Nanobody variants against the urease accessory protein UreE

The surface this nanobody covers on UreE, a urease accessory protein from Gammaproteobacteria, is made of strands and loops where leucines and prolines lie among charged side chains.

Target sequence: MLCFERRLPSDTPADLEMAFTFEQRERSRLRFPLPDGREAAFLIERGAPLVEGERLGTAEGLVLAIQAKPELLMEVRTSDPLTLVRAAYHLGNRHVRLEIGAHWLRLPPDYVLRDMLMRLGVEVFEVTAPYQPESGAYGGGHHHSHSHHEGDEFHSKPRLHHFGGSQ

Starting nanobody: EVQLLESGGGEVQPGGSLRLSCAASGFTKPSKVQSWYRQAPGKQREWVSVIIGRGFTLYAESVKGRFTISRDNAKNTLYLQMSSLRAEDTAVYYCAKFLWINYEDESYWGQGTLVTVKP

The two are predicted to dock like this:
């Protein structure tokens, strides 16, 4: 089984590109199928989630470029900057990890949070986009990264046929 | 119309050699992952070898040191050089090409070529 064990410089020539969700990219250990069906894994040091453009290498010299897989997200918008800041505050107070843009916020779909956000006076849209939320303000990766999921997640994202069921 | 066509199969004595070819047509982009598989009678299809990206190659343990995968990108052709053939190498050999499209892989398969190693 090929194991991607090392982060490499982002300008390292890559042999292969694969897309992973944020949940997958925050793991230090993940099993996944290569395009030809062989099993692979990344086994990296605990730390910040993998981001778009990172390179991982195997001992055999294979280089994988990480892509952030587009995911279904809620996108918060408002014309009032103060209201956007208030939305971010309330979401942060609920420990929601946010991707913060200059004029928008993105988070995973959640109907309870959607209702709360609409009551704050923001607009909420569904979008499909890469998800790269903010890390904690005190540095380091997310502190619950200790929630390293050992579960064998078979819902590989880079598959040609239907994702149906987590196979 | 994407097509993969294997050739070069046949009968051979133990210890012999064969070279398989897989001619590709109809592809608009280079394949990042190109593989050989085989299926012996009554067995599941098994991976034999792969060539990835810039030319990184891997082999199933059962064929390491005996088989060599290669390609000629100008001719859109994948090769498998087989030597020191054994009876257990008797199988239908398939080539497969995998494309990376819109963050999802797409697979294409040939119809196979029979290799028979006489007992």
């Amino acid at each position: 089984m090929l194991c991607f064990e090392r982060r490499l410089p982002s300008d390292t020539p890559a042999d292969l590109e694969m897309a992973f969700t944020f949940e997958q990219r925050e793991r230090s250990r993940l099993r996944f199928p290569l395009p030809d069906g062989r099993e692979a894994a990344f086994l990296i040091e605990r730390g910040a989630p993998l981001v778009e453009g990172e390179r991982l290498g195997t001992a055999e010299g294979l280089v994988l470029a990480i892509q952030a897989k587009p995911e279904l997200l809620m996108e918060v918008r408002t014309s009032d900057p103060l209201t956007l800041v208030r939305a971010a505050y309330h979401l942060g107070n609920r420990h929601v990890r946010l991707e913060i843009g200059a004029h928008w916020l993105r988070l995973p779909p959640d109907y309870v949070l959607r209702d709360m956000l609409m009551r704050l006076g923001v607009e909420v849209f569904e979008v499909t986009a890469p998800y790269q939320p903010e890390s904690g303000a005190y540095g380091g990766g997310h502190h619950h990264s200790h929630s390293h999921h050992e579960g064998d997640e078979f819902h590989s994202k880079p598959r040609l046929h239907h994702f149906g069921g987590s196979q | 119309e994407v097509q993969l066509l294997e050739s070069g199969g046949g009968e051979v004595q133990p210890g012999g050699s064969l070279r398989l070819s897989c001619a590709a047509s109809g592809f608009t982009k280079p394949s990042k992952v190109q593989s050989w598989y085989r299926q012996a009678p009554g067995k599941q299809r098994e991976w034999v070898s792969v060539i990835i990206g810039r030319g990184f190659t891997l082999y199933a343990e059962s064929v390491k040191g005996r088989f060599t995968i290669s390609r000629d990108n100008a001719k859109n052709t994948l090769y498998l050089q087989m030597s020191s053939l054994r009876a257990e190498d008797t199988a239908v050999y398939y080539c497969a090409k995998f494309l990376w499209i819109n963050y999802e892989d797409e697979s294409y398969w040939g119809q196979g070529t029979l290799v028979t190693v006489k007992p």

Every structure and binding outcome here is computed, not measured. Each step makes one swap in the template, the best design so far. Numbering runs sequentially along each chain, without an antibody scheme.

Problem: In CDR2, the binder's Ile52 rests against target Leu16 and Leu62. How would swapping isoleucine 52 to asparagine change engagement?

Solution: Predicted engagement weakens greatly, and no reliable pose emerges. A polar amide probably suits these leucines poorly.

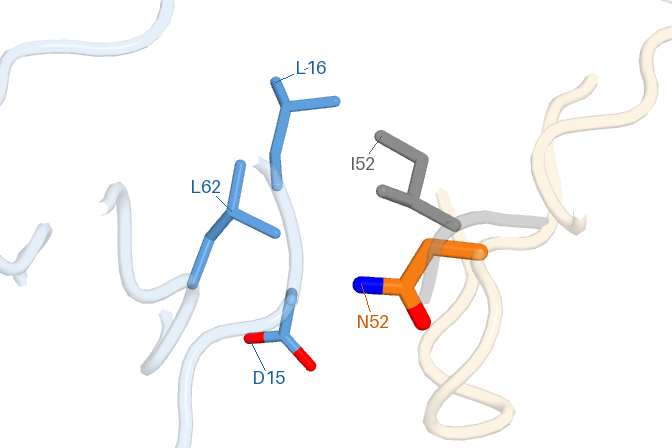
Isoleucine 52 (gray) to asparagine (orange), overlaid on the template's pose, with target Asp15, Leu16 and Leu62 in blue. Throughout, dashed lines are the polar contacts of just the one model drawn; the text follows the consensus of the predictions, so the two can differ.

Problem: Ser35 in CDR1 grazes target Asp36. Does binding get worse or better with serine 35 to arginine?

Solution: Much worse, the prediction says, with no dependable placement. Arginine may be too long for this space.

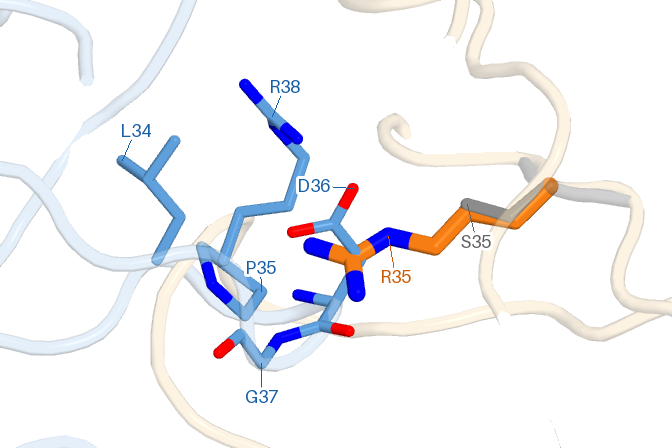
Serine 35 to arginine, overlaid on the template's pose, with target Leu34 through Arg38.

Problem: Phe98 in CDR3 lies against target Pro35 and Asp36. How does phenylalanine 98 to proline affect the bound state?

Solution: The modelled bound state is strongly destabilised, and its geometry is uncertain. Proline may distort the backbone at the base of CDR3.

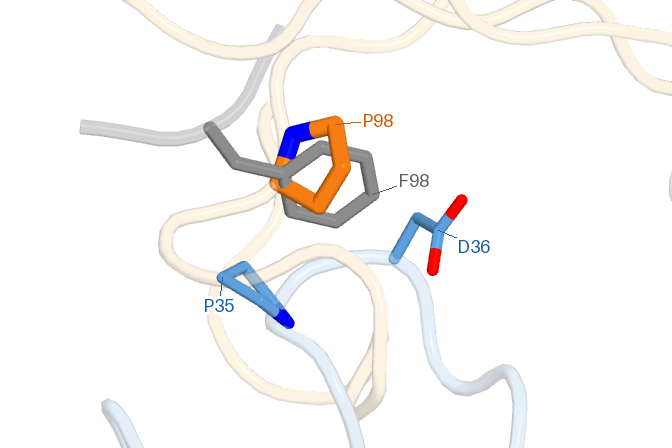
Phenylalanine 98 to proline, overlaid on the template's pose, with target Pro35 and Asp36.

Problem: Phe56 in CDR2 covers target Glu60 and Leu62. Is complex formation favoured or disfavoured by phenylalanine 56 to leucine?

Solution: Heavily disfavoured in the prediction, which finds no convincing pose. Hydrophobicity without the broad ring seems insufficient.

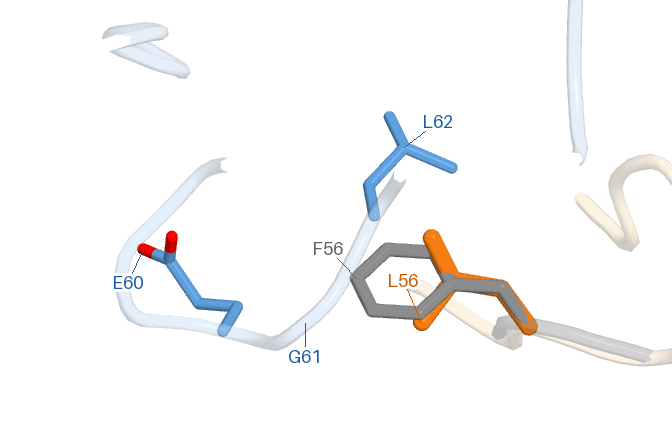
Phenylalanine 56 to leucine, overlaid on the template's pose, with target Glu60, Gly61 and Leu62.

Problem: Glu104 in CDR3 has no lasting target contact. What happens to affinity with glutamate 104 to glutamine?

Solution: Predicted affinity holds about steady, and the template stays. Glutamine finds no regular partner either, so the charge appears unimportant in this template.

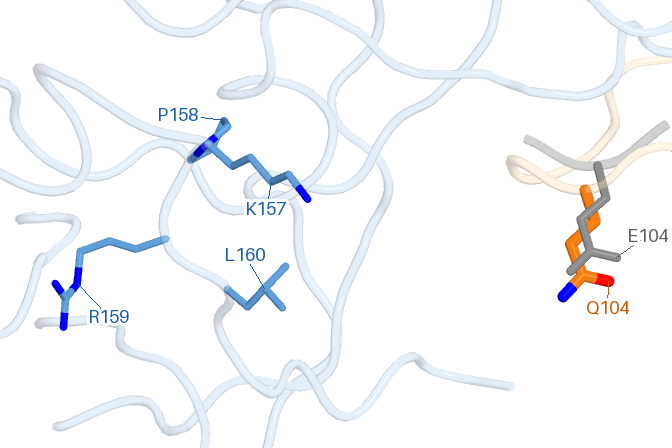
Glutamate 104 to glutamine, with target Lys157 through Leu160.

Problem: The binder's Phe56 still meets target Glu60 and Leu62. How would phenylalanine 56 to serine change engagement?

Solution: Computed engagement weakens sharply, leaving the pose in doubt. Small, polar serine probably cannot cover the target's leucine.

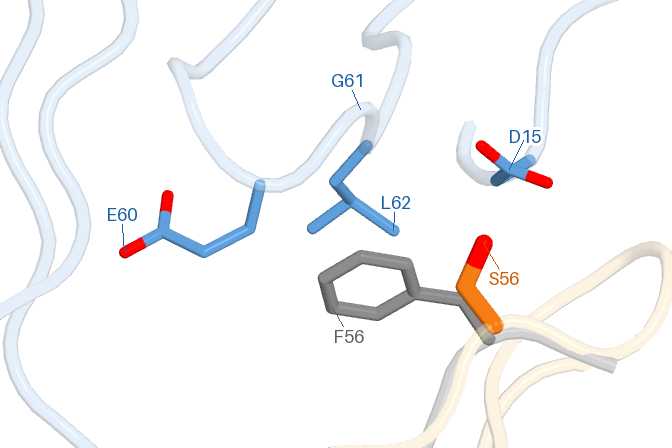
Phenylalanine 56 to serine, with target Asp15, Glu60, Gly61 and Leu62.

Problem: Trp100 in CDR3 leans on target Glu17 and Met18. Is binding worse or better with tryptophan 100 to leucine?

Solution: Better, by prediction, and this becomes the template. Leucine touches the same residues, while binder Glu104 gains a salt bridge to target Lys69. A smaller side chain may let CDR3 settle more comfortably.

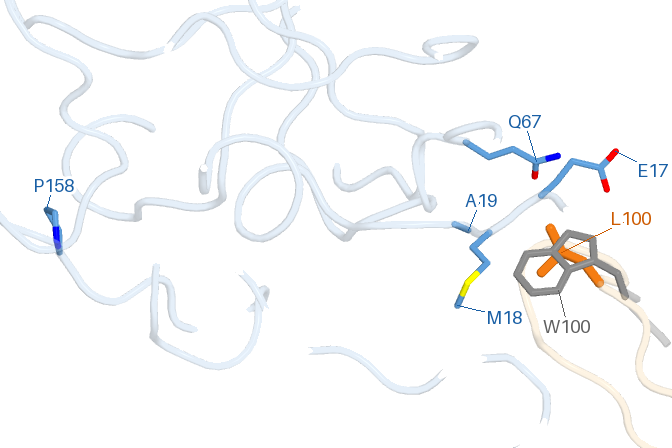
Tryptophan 100 to leucine, with target Glu17, Met18, Ala19 and Gln67.

Problem: The binder's Phe56 now touches target Leu2, Glu60 and Leu62. What impact does phenylalanine 56 to aspartate have on the bound state?

Solution: The computed complex is severely destabilised and lacks a trustworthy pose. Losing the ring is again the likely cause, perhaps compounded by repulsion from target Glu60.

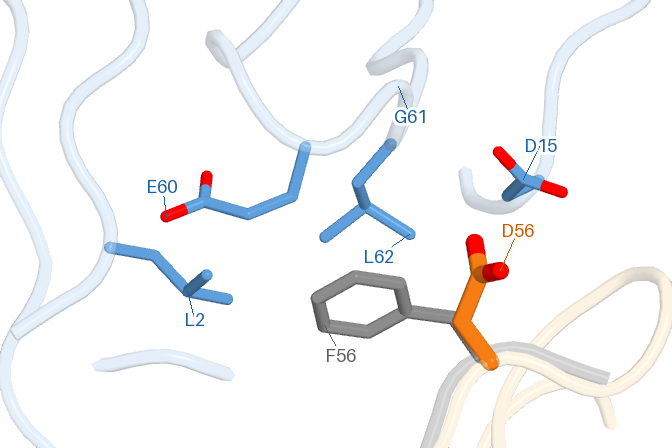
Phenylalanine 56 to aspartate, overlaid on the template's pose, with target Leu2, Glu60 and Leu62.

Problem: Arg54 in CDR2 holds target Asp15 through a salt bridge and a backbone hydrogen bond. What does arginine 54 to lysine do to affinity?

Solution: Expected affinity hardly moves, so arginine stays. Lysine only brushes Asp15, suggesting that those bonds are dispensable here.

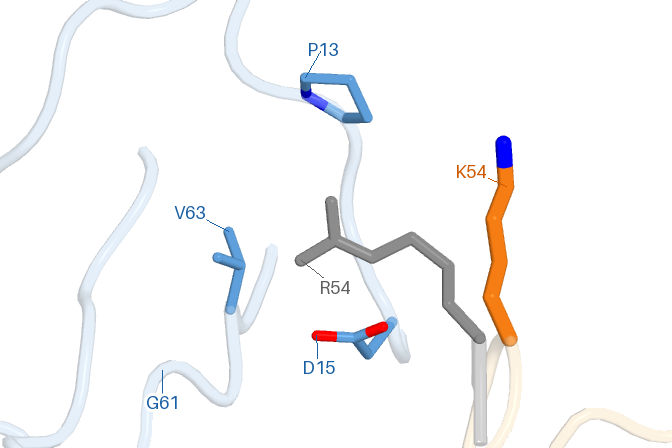
Arginine 54 to lysine, with target Pro13, Asp15, Gly61 and Val63.

Problem: Gly53 in CDR2 lightly contacts target Asp15. Does glycine 53 to histidine favour or disfavour complex formation?

Solution: Formation is predicted to be strongly disfavoured, with no clear placement. The loop may have no room for a ring.

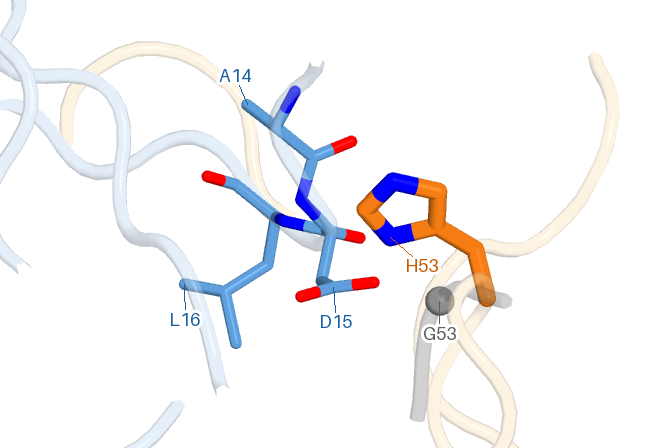
Glycine 53 to histidine, overlaid on the template's pose, with target Ala14, Asp15 and Leu16.

Problem: The binder's Phe98 sits on target Pro35 and Asp36. How would phenylalanine 98 to glutamine change engagement?

Solution: Modelled engagement is essentially unchanged, and the template stays. Glutamine still touches Pro35, and binder Val50 now meets target Asp36. The ring seems optional, which supports a backbone explanation for proline's effect.

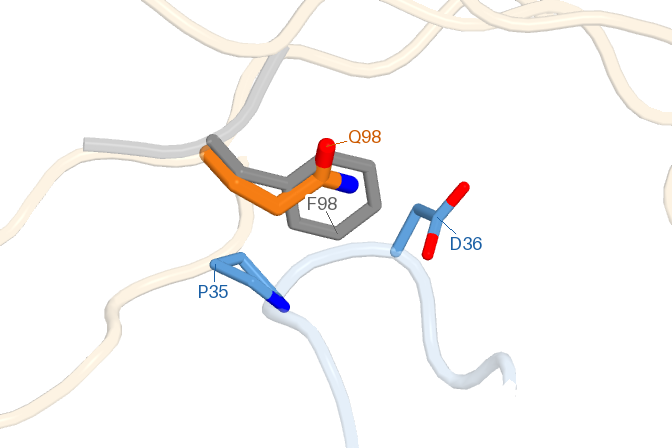
Phenylalanine 98 to glutamine, with target Pro35 and Asp36.

Problem: Leu58 in CDR2 contacts target Leu2. Does binding get worse or better with leucine 58 to glutamine?

Solution: Predicted binding is better, and the swap joins the template. Glutamine keeps the Leu2 contact and hydrogen-bonds to target Arg38, while binder Ile52 reaches target Asp15. The amide probably helps by adding a polar partner without sacrificing packing.

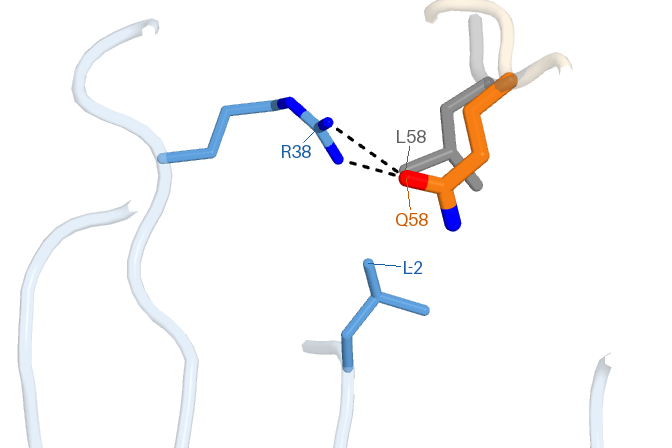
Leucine 58 to glutamine, with target Leu2 and Arg38.

Problem: The binder's Gly53 now shares a backbone-to-backbone hydrogen bond with target Asp15. How does glycine 53 to alanine affect the bound state?

Solution: The modelled state is greatly destabilised. Alanine presses against Asp15 without that bond, and binder Arg54 loses its backbone bond to Asp15 too. Even a methyl group apparently disturbs this close approach.

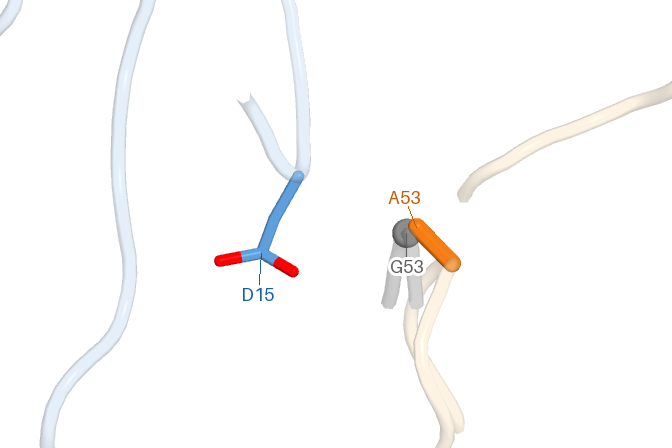
Glycine 53 to alanine, with target Asp15.

Problem: Asp105 in CDR3 rests on target Pro35. Is complex formation favoured or disfavoured by aspartate 105 to tyrosine?

Solution: Favoured, as computed, and the template takes the swap. Tyrosine keeps the Pro35 contact, lies against target Glu17 and hydrogen-bonds to its backbone. Binder Trp47 also gains packing and a hydrogen bond with target Asp36. A longer, neutral side chain plausibly suits this acidic neighbourhood.

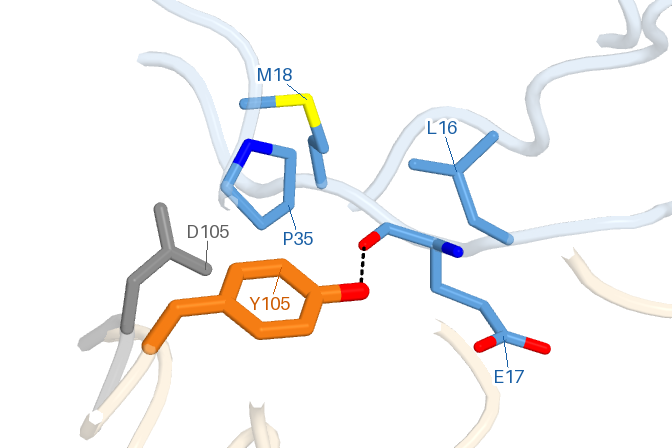
Aspartate 105 to tyrosine, with target Leu16, Glu17, Met18 and Pro35.

Problem: Val33 in CDR1 touches target Pro35. What happens to affinity with valine 33 to isoleucine?

Solution: Predicted affinity stays roughly level, so valine remains. Isoleucine adds contacts with target Leu16 and Asp36, and binder Tyr105 also reaches Leu16. The contacts do not explain why no gain follows.

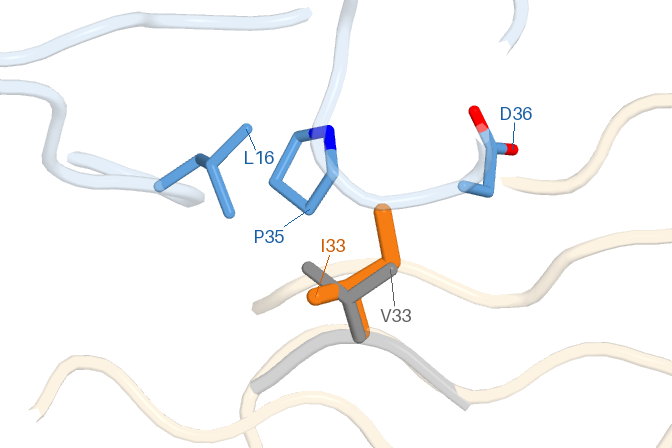
Valine 33 to isoleucine, with target Leu16, Pro35 and Asp36.

Problem: Besides its bonds to target Asp15, the binder's Arg54 now touches target Pro13 and hydrogen-bonds to its backbone. How would arginine 54 to tyrosine change engagement?

Solution: Computed engagement is about the same, and the template stays. Tyrosine lies along target Pro13, Ala14 and Asp15 and keeps the backbone bond to Asp15. As with lysine, the salt bridge appears unnecessary.

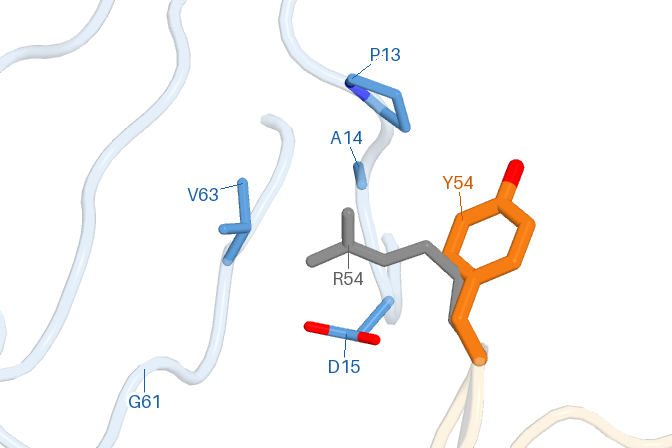
Arginine 54 to tyrosine, with target Pro13, Ala14 and Asp15.

The best design overall combines tryptophan 100 to leucine, leucine 58 to glutamine and aspartate 105 to tyrosine. It is predicted to bind far better than the start, with a confidently modelled interface.

Final nanobody: EVQLLESGGGEVQPGGSLRLSCAASGFTKPSKVQSWYRQAPGKQREWVSVIIGRGFTQYAESVKGRFTISRDNAKNTLYLQMSSLRAEDTAVYYCAKFLLINYEYESYWGQGTLVTVKP

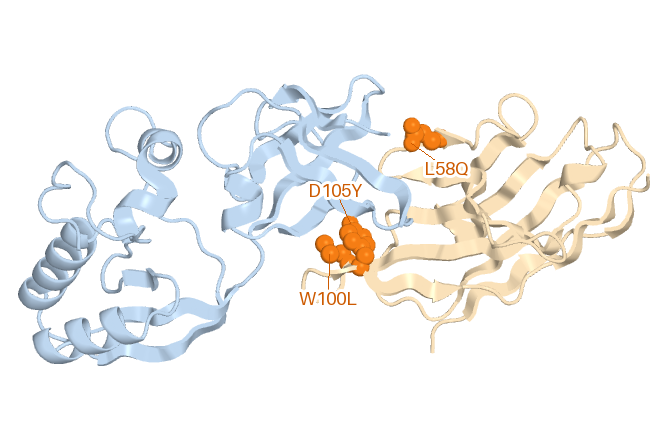
The final complex, with the target pale blue, the binder pale orange and side chains that differ from the start as orange spheres.

What does UreE want from a binder? The predictions favour a closely fitting CDR2: hydrophobic Ile52 and aromatic Phe56 over the target's leucines, Gly53 against target Asp15, and Gln58 bonding to target Arg38. In CDR3 they prefer leucine to tryptophan at 100 and tyrosine to aspartate at 105, both beside target Glu17. The binder's Lys32, Tyr37, Trp47 and Tyr103 also line the interface, although no step tests them.

Binder positions 33, 54 and 98 tolerate some variety, as does 104 when tested before its salt bridge appears. The predictions argue against polar asparagine at 52, a side chain at 53, loss of the ring at 56, bulky arginine at 35 and proline at 98.